# Side-chain swaps in a nanobody against Ectocarpus dynein light chain

The target was dynein light chain from Ectocarpus: MADDEQAASEAQESVTERKIEVLIAEIPEELQQKAKRRVCLAMDKYDIEKDIATDVKKHFDEECEGSWHCVSGRSFGCSVTHETKHLFFFKCDQMFVLLFCSPE

The starting nanobody, numbered sequentially along its chain, was: QVQLQESGGGSVQAGGSLRLSCVASGSNIIVLDMDWYRQAPGKQRELVAGIDIDGVALYGDFVKGRFTISRDNAKNTVYLQMDSLKPEDTAVYYCAAFARVGGRKSPFYWGHGTQVTVSS

The two are predicted to dock like this:
């Protein structure tokens, strides 16, 4: 009885707490938080960098406007053309994540 | 169109508790993400906590276990239980929601905010 009442008032799925360091944020703060939450969830579900990136990309394609792309890895160089104010680059634990929306 | 209404703000002594609520309303809406932000005078707005439709939550660094976010999807309502309040928590608290309206993708919607004041 008491457990259900408190569980109903709290988050229903826990994610591993991770250290997040923002490197480049050319994206609204709200989307930054959406990205951070999804990456934490993806890293709990998948070990392979490609699967993490795919999960995040698909999530943004489904819920946000535009065509989204995600790169995740421990070391990479990149040069991308992106929609204005639609680029987010951050480090989650030891994983670098680049998330951006391609131009129309 | 999505309208957000915050409630539960007010004044409390340090060490006290408050519970904020935010109800999202609109025709044919599916509320995906719901966040709480706060802004004190002269400071930048900062994330307090956010939660997605599946109940996955993430908290701002300063929360340190003192606040708990939750949601009731049947009521399109997000809650913020704030315990062990400090004078530094004094701010206007804003609800924000990311919602799909009529099956279309939409931007984030913002509430008008509710004042929380913590006295020493």
């Amino acid at each position: 009885m008491a457990d259900d009442e408190q569980a109903a008032s709290e988050a229903q799925e826990s994610v591993t707490e991770r250290k997040i360091e923002v490197l480049i944020a050319e994206i609204p703060e709200e989307l930054q938080q959406k990205a951070k939450r999804r990456v934490c969830l993806a890293m709990d579900k998948y070990d392979i960098e490609k699967d993490i990136a795919t999960d995040v990309k698909k999530h943004f394609d489904e819920e946000c406007e535009g065509s989204w792309h995600c790169v995740s890895g421990r070391s990479f160089g990149c040069s991308v053309t992106h929609e204005t104010k639609h680029l987010f680059f951050f480090k989650c634990d030891q994983m670098f994540v680049l998330l951006f929306c391609s131009p129309e | 169109q999505v309208q957000l209404q915050e409630s539960g703000g007010g004044s409390v002594q340090a060490g006290g508790s408050l519970r904020l609520s935010c109800v999202a309303s609109g025709s044919n809406i599916i509320v995906l993400d719901m966040d709480w932000y706060r802004q004190a005078p002269g400071k930048q707005r900062e994330l307090v906590a956010g939660i997605d439709i599946d109940g996955v939550a993430l908290y701002g660094d300063f929360v340190k276990g003192r606040f708990t976010i939750s949601r009731d999807n049947a009521k399109n309502t997000v809650y913020l239980q704030m315990d062990s309040l400090k004078p530094e928590d004094t701010a206007v608290y804003y609800c924000a929601a990311f919602a799909r309206v009529g099956g279309r993708k939409s931007p984030f919607y913002w509430g008008h905010g509710t004042q929380v004041t913590v006295s020493s």

All structures and effects described here came from computation, not from experiment.

## Leucine 32 to isoleucine

The leucine 32 to isoleucine variant lost much of its predicted affinity relative to the starting design, the first incumbent. In the binder's CDR1, Leu32 had rested against the target's Glu63, but isoleucine gave no reliable model of the complex. The two residues are isomers, so side-chain shape probably mattered.

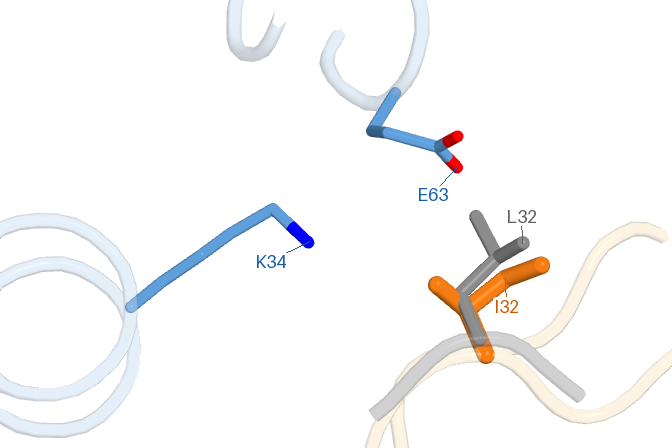
Leucine 32 to isoleucine, with the old side chain in gray, the new one in orange, and target residues Lys34 and Glu63 in blue. Only one of the repeated predictions is pictured each time, with dashes for its possible hydrogen bonds; a bond that most other predictions lack is treated as absent in the text.

## Isoleucine 51 to aspartate

When isoleucine 51 was changed to aspartate, predicted binding went down sharply. This CDR2 residue had only grazed the target's Ala11 and Arg37, and the variant could not be placed with confidence. Such faint contacts explained little, although a charge may have been unwelcome at this position.

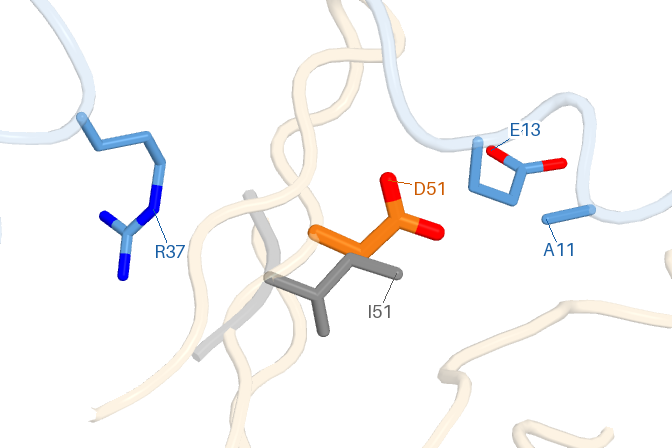
Isoleucine 51 to aspartate, with target Ala11, Glu13 and Arg37.

## Leucine 58 to aspartate

Swapping leucine 58 to aspartate greatly lowered the computed affinity. In CDR2, Leu58 had lain against the target's helical Lys36 and Arg37, and its replacement left no dependable binding arrangement. An acid might seem a natural partner for two basic residues, but their long hydrocarbon stems also offer a nonpolar surface, which a short carboxylate would cover poorly.

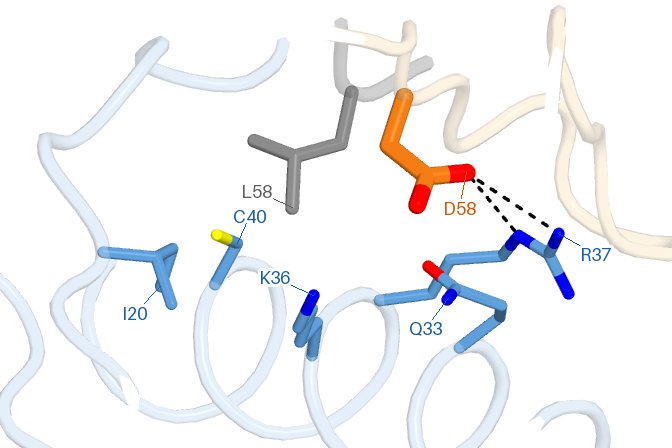
Leucine 58 to aspartate, with target Ile20, Gln33, Lys36, Arg37 and Cys40.

## Phenylalanine 108 to proline

Following the swap of phenylalanine 108 to proline, the modelled complex was less stable. The CDR3 ring had covered the target's Glu30 and Leu31, whereas proline reached only Glu30. The binder's Phe98 picked up both residues but gave up Glu63 and Cys64, suggesting that it compensated for the missing ring at a cost elsewhere.

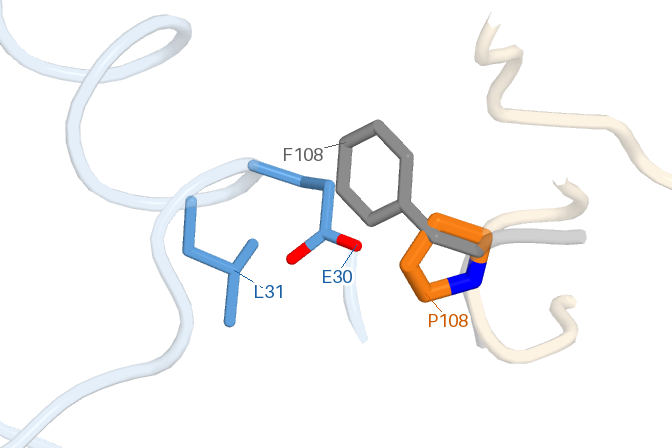
Phenylalanine 108 to proline, with target Glu30 and Leu31.

## Alanine 57 to glycine

In the alanine 57 to glycine variant, the binder's predicted hold was far weaker. Ala57, in CDR2, had lightly touched the target's Glu13, Val15 and Arg37, while glycine only brushed Ser14. The binder's Tyr59 gained contact with Ser14, but two hydrogen bonds to the target backbone vanished, from Gly55 to Glu13 and from Arg100 to Glu62. Glycine's flexibility may have loosened the pairing of CDR2 with the target's loop.

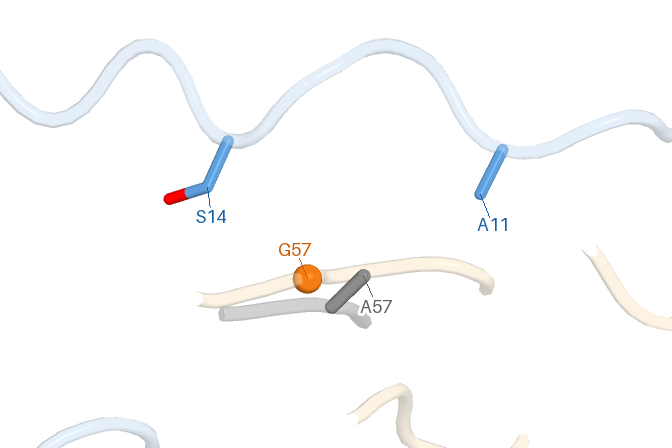
Alanine 57 to glycine, with target Ala11 and Ser14.

## Aspartate 54 to tyrosine

With aspartate 54 changed to tyrosine, expected affinity moved steeply downward. Asp54 had made only glancing contact with the target's Glu13, and the variant yielded no trustworthy complex. That contact could not account for the loss, though a small polar residue may have suited the CDR2 turn.

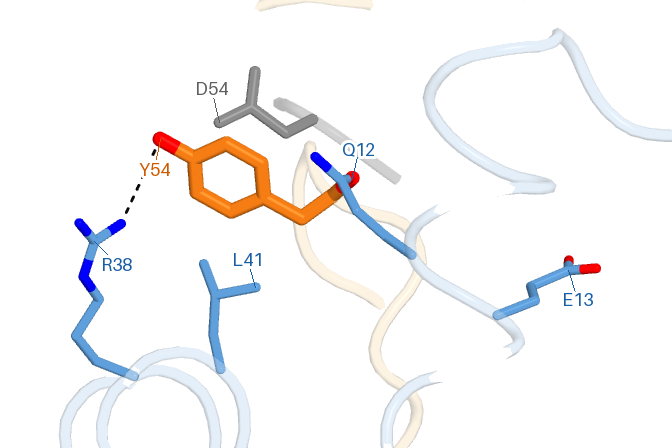
Aspartate 54 to tyrosine, with target Gln12, Glu13, Arg38 and Leu41.

## Alanine 57 to tyrosine

The alanine 57 to tyrosine variant suffered a large loss of predicted affinity. Alanine had sat close to the target's Glu13, Val15 and Arg37, but with tyrosine the binder's placement became uncertain. Taken with the glycine result, this suggested a need for a residue that restrained the backbone yet occupied little room.

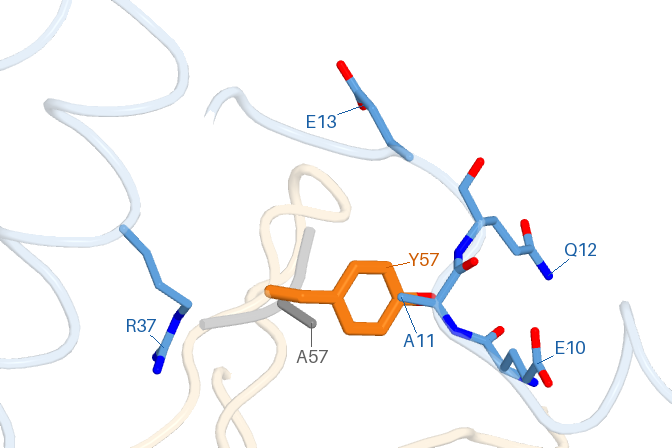
Alanine 57 to tyrosine, laid onto the earlier design's pose, with target Glu10, Ala11, Gln12, Glu13 and Arg37.

## Leucine 58 to methionine

When leucine 58 was changed to methionine, predicted binding went up, and this variant became the incumbent. Methionine retained leucine's contacts with the target's Lys36 and Arg37 and also reached Val15 and Cys40. Next door, the binder's Ala57 gained a backbone hydrogen bond with Val15. In CDR3, Lys105 lost its contact with Glu63 and its hydrogen bonds to the backbone of target Asp61 and Cys64. A longer, flexible, nonpolar chain apparently fitted between the target's loop and helix well enough to outweigh those losses.

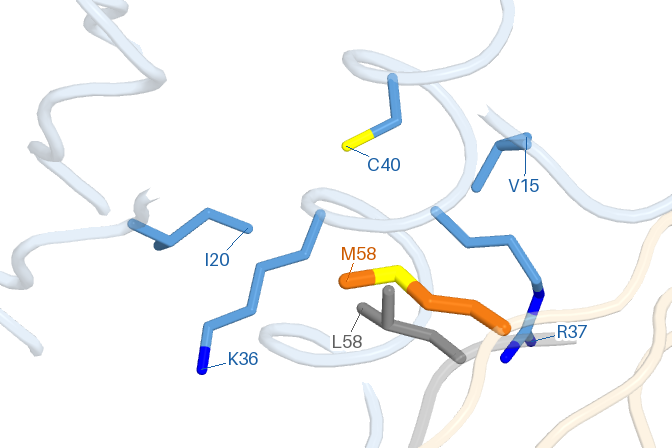
Leucine 58 to methionine, with target Val15, Ile20, Lys36, Arg37 and Cys40.

## Aspartate 33 to tyrosine, aspartate 54 to proline and phenylalanine 98 to tyrosine

Swapping aspartate 33 to tyrosine, aspartate 54 to proline and phenylalanine 98 to tyrosine greatly lowered the computed affinity. In the incumbent, Asp33 of CDR1 formed salt bridges with the target's Lys34 and Arg37, despite lying near the like-charged Glu63. Phe98 of CDR3 leaned on Lys34, Glu63 and Cys64, while Asp54 had no lasting contact. No convincing complex emerged for the variant. Removing the salt bridges was a plausible cause, but the three effects could not be separated.

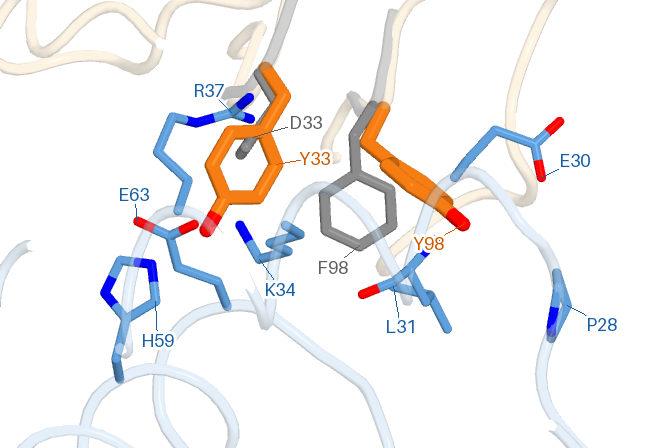
Phenylalanine 98 to tyrosine and aspartate 33 to tyrosine, laid onto the earlier design's pose, with target Pro28, Glu30, Leu31, Lys34, Arg37, His59 and Glu63.

## Leucine 32 to phenylalanine

Following the swap of leucine 32 to phenylalanine, the complex was predicted to be much less stable. Leucine had contacted the target's Glu63, and the aromatic variant could not be positioned reliably. Since isoleucine had also fared badly, nonpolar character alone seemed insufficient, and leucine's shape may have supported CDR1.

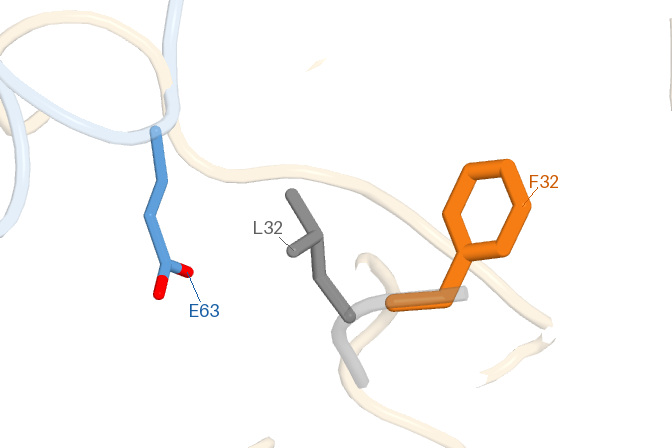
Leucine 32 to phenylalanine, laid onto the earlier design's pose, with target Glu63.

## Alanine 99 to valine, proline 107 to aspartate and phenylalanine 108 to tyrosine

In the variant combining alanine 99 to valine, proline 107 to aspartate and phenylalanine 108 to tyrosine, the modelled hold was stronger, making it the new incumbent. Of these CDR3 positions, 99 and 107 had no persistent target contact before or after. Tyr108 kept the ring's contact with the target's Glu30 but not with Leu31.

The binder also shifted on the target. Its Asp33 and Val56 settled against Arg37, and Asp54 formed a salt bridge with Arg38. Meanwhile, Ala57 lost a backbone hydrogen bond with Glu13, Met58 left Cys40 and Phe98 left Glu63. The benefit may have come from this reseating, and no single swap could be credited.

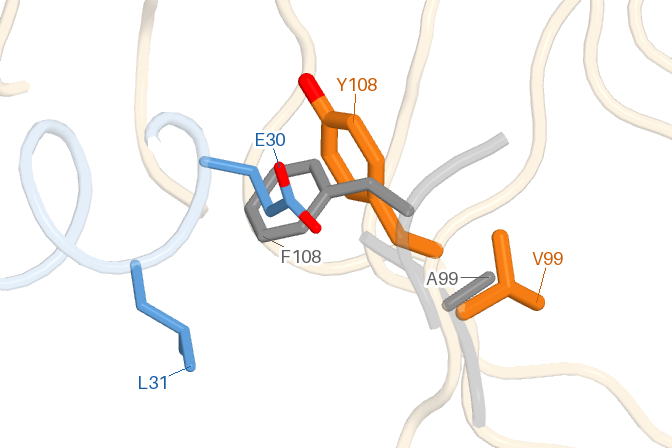
Phenylalanine 108 to tyrosine and alanine 99 to valine, with target Glu30 and Leu31.

## Methionine 58 to tryptophan

With methionine 58 changed to tryptophan, expected affinity moved far downward. Methionine had been touching the target's Thr16, Ile20, Lys36 and Arg37, but tryptophan kept only Arg37. The binder shifted, breaking its Asp54 salt bridge with Arg38 and its Val56 contact with Arg37. The rigid double ring probably could not fit where a slender chain had lain.

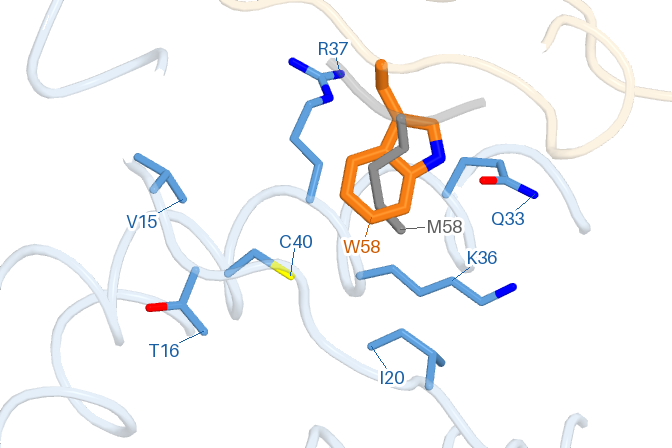
Methionine 58 to tryptophan, with target Val15, Thr16, Ile20, Gln33, Lys36, Arg37 and Cys40.

## Glycine 50 to threonine

The glycine 50 to threonine variant gained predicted affinity and became the incumbent. In CDR2, glycine had scarcely reached the target's Arg37, whereas threonine both rested against it and formed a hydrogen bond with it. The binder moved again, bringing Ile51 onto Gln12 and giving Gly55 and Ala57 backbone hydrogen bonds with Glu13. It gave up Asp33's packing against Arg37 and two salt bridges, from Asp35 to Arg37 and from Asp54 to Arg38. Threonine's compact polar side chain appeared to secure the arginine while allowing closer pairing with the target's loop.

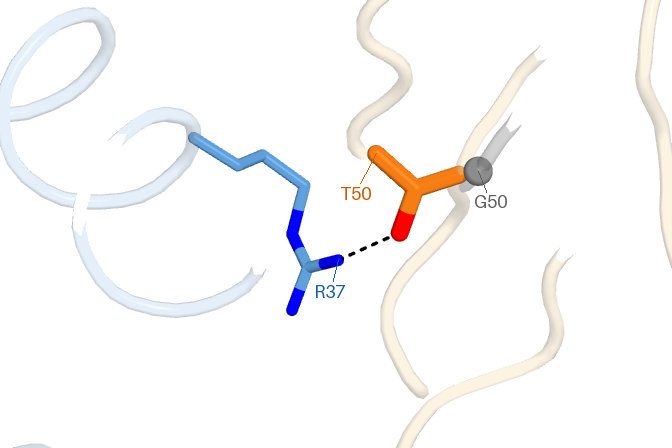
Glycine 50 to threonine, with target Arg37.

## Leucine 32 to phenylalanine, alanine 57 to isoleucine and tyrosine 108 to phenylalanine

When leucine 32 was changed to phenylalanine, alanine 57 to isoleucine and tyrosine 108 to phenylalanine, predicted binding went down heavily. Leu32 had touched the target's Glu63, Ala57 had paired its backbone with Glu13 and Val15, and Tyr108 had rested on Glu30. The variant gave no reliable complex. Phe32 alone had already been damaging, so this result said little about the other swaps.

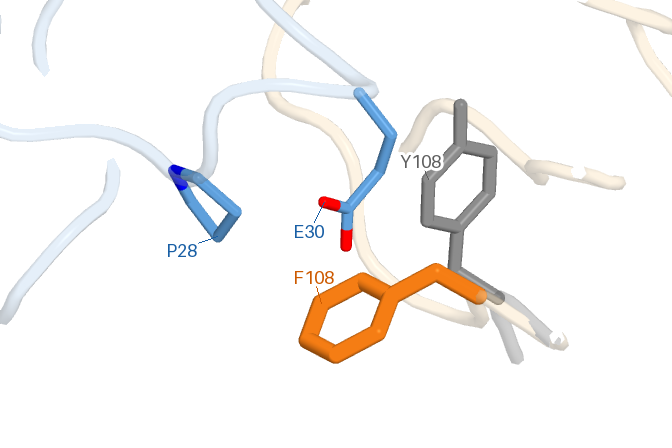
Tyrosine 108 to phenylalanine, laid onto the earlier design's pose, with target Pro28 and Glu30.

## Threonine 50 to valine

Swapping threonine 50 to valine lowered the computed affinity severely. Valine lost the hydrogen bond to the target's Arg37 and hardly touched it, while the binder's Ile51 came away from Gln12. Valine resembles threonine in shape but has a methyl in place of the hydroxyl, so threonine's advantage probably came from hydrogen bonding more than from filling space.

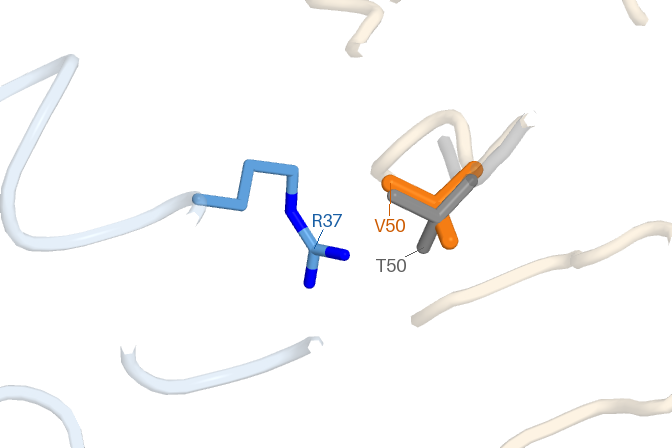
Threonine 50 to valine, with target Arg37.

## Isoleucine 30 to arginine, threonine 50 to glycine and alanine 57 to isoleucine

Following the swaps of isoleucine 30 to arginine, threonine 50 to glycine and alanine 57 to isoleucine, the modelled complex was far less stable. Ile30, in CDR1, had no regular target contact, but Thr50 had engaged Arg37 and Ala57 had bonded to the backbone of Glu13 and Val15. The variant's placement was uncertain. Losing the hydroxyl and crowding position 57 may both have contributed, though neither was isolated here.

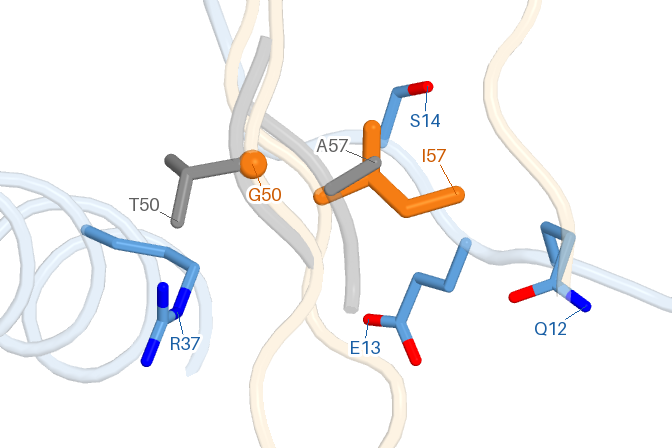
Alanine 57 to isoleucine and threonine 50 to glycine, laid onto the earlier design's pose, with target Gln12, Glu13, Ser14 and Arg37.

## Isoleucine 51 to serine

In the isoleucine 51 to serine variant, the predicted hold was essentially unchanged, and the incumbent stayed. Serine lost isoleucine's contact with the target's Gln12 and only skimmed Arg37. The binder's framework Ser70 also left Gln12, so those contacts seemed dispensable. The earlier loss with aspartate was therefore more likely due to charge than to reduced size.

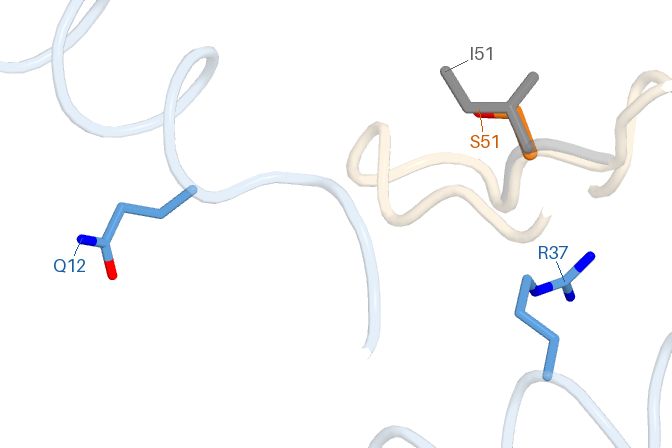
Isoleucine 51 to serine, with target Gln12 and Arg37.

## The final design

The best design carried glycine 50 to threonine, leucine 58 to methionine, alanine 99 to valine, proline 107 to aspartate and phenylalanine 108 to tyrosine. Its interface was modelled with confidence, and its predicted binding was far stronger than that of the starting design.

Its sequence was: QVQLQESGGGSVQAGGSLRLSCVASGSNIIVLDMDWYRQAPGKQRELVATIDIDGVAMYGDFVKGRFTISRDNAKNTVYLQMDSLKPEDTAVYYCAAFVRVGGRKSDYYWGHGTQVTVSS

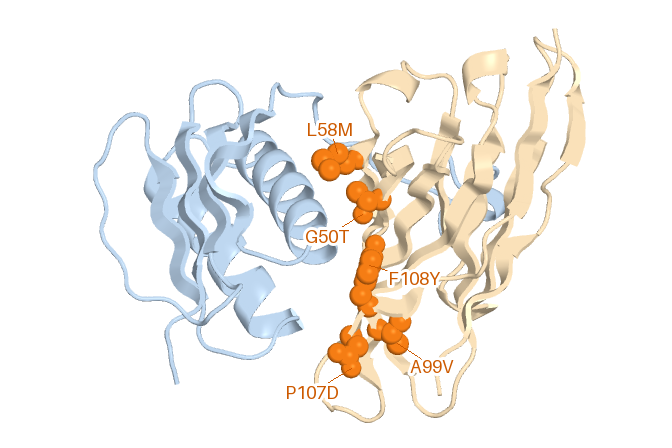
The whole final complex, with the target in pale blue, the binder in pale orange and the side chains that differ from the start as orange spheres.

## What the predictions favored

The predictions favored a binder that surrounded the target's Arg37 with polar partners: a hydroxyl at position 50 and acids at 33 and 52, with Asp33 also bridging to Lys34. Beside these, position 58 did best with flexible, nonpolar methionine spanning target Val15, Lys36 and Arg37. The binder's Gly55 and Ala57 paired their backbones with the target's loop at Glu13 and Val15, and no variant that replaced Ala57 was competitive.

Elsewhere, the favored design kept aromatic rings in CDR3, with Phe98 against target Leu31, Lys34, Glu63 and Cys64, and Tyr108 against Glu30. Its Leu32 touched Glu63, while Arg100 and Ser106 made hydrogen bonds along the target's stretch from Glu62 to Glu65. Framework Tyr37, Arg45 and Leu47 engaged Glu29 and Gln33, although these positions were never varied.

The predictions disfavored isoleucine or phenylalanine at binder position 32, valine at 50, aspartate at 51, tyrosine at 54, glycine or bulk at 57, a short acid or large ring at 58, and proline at 108.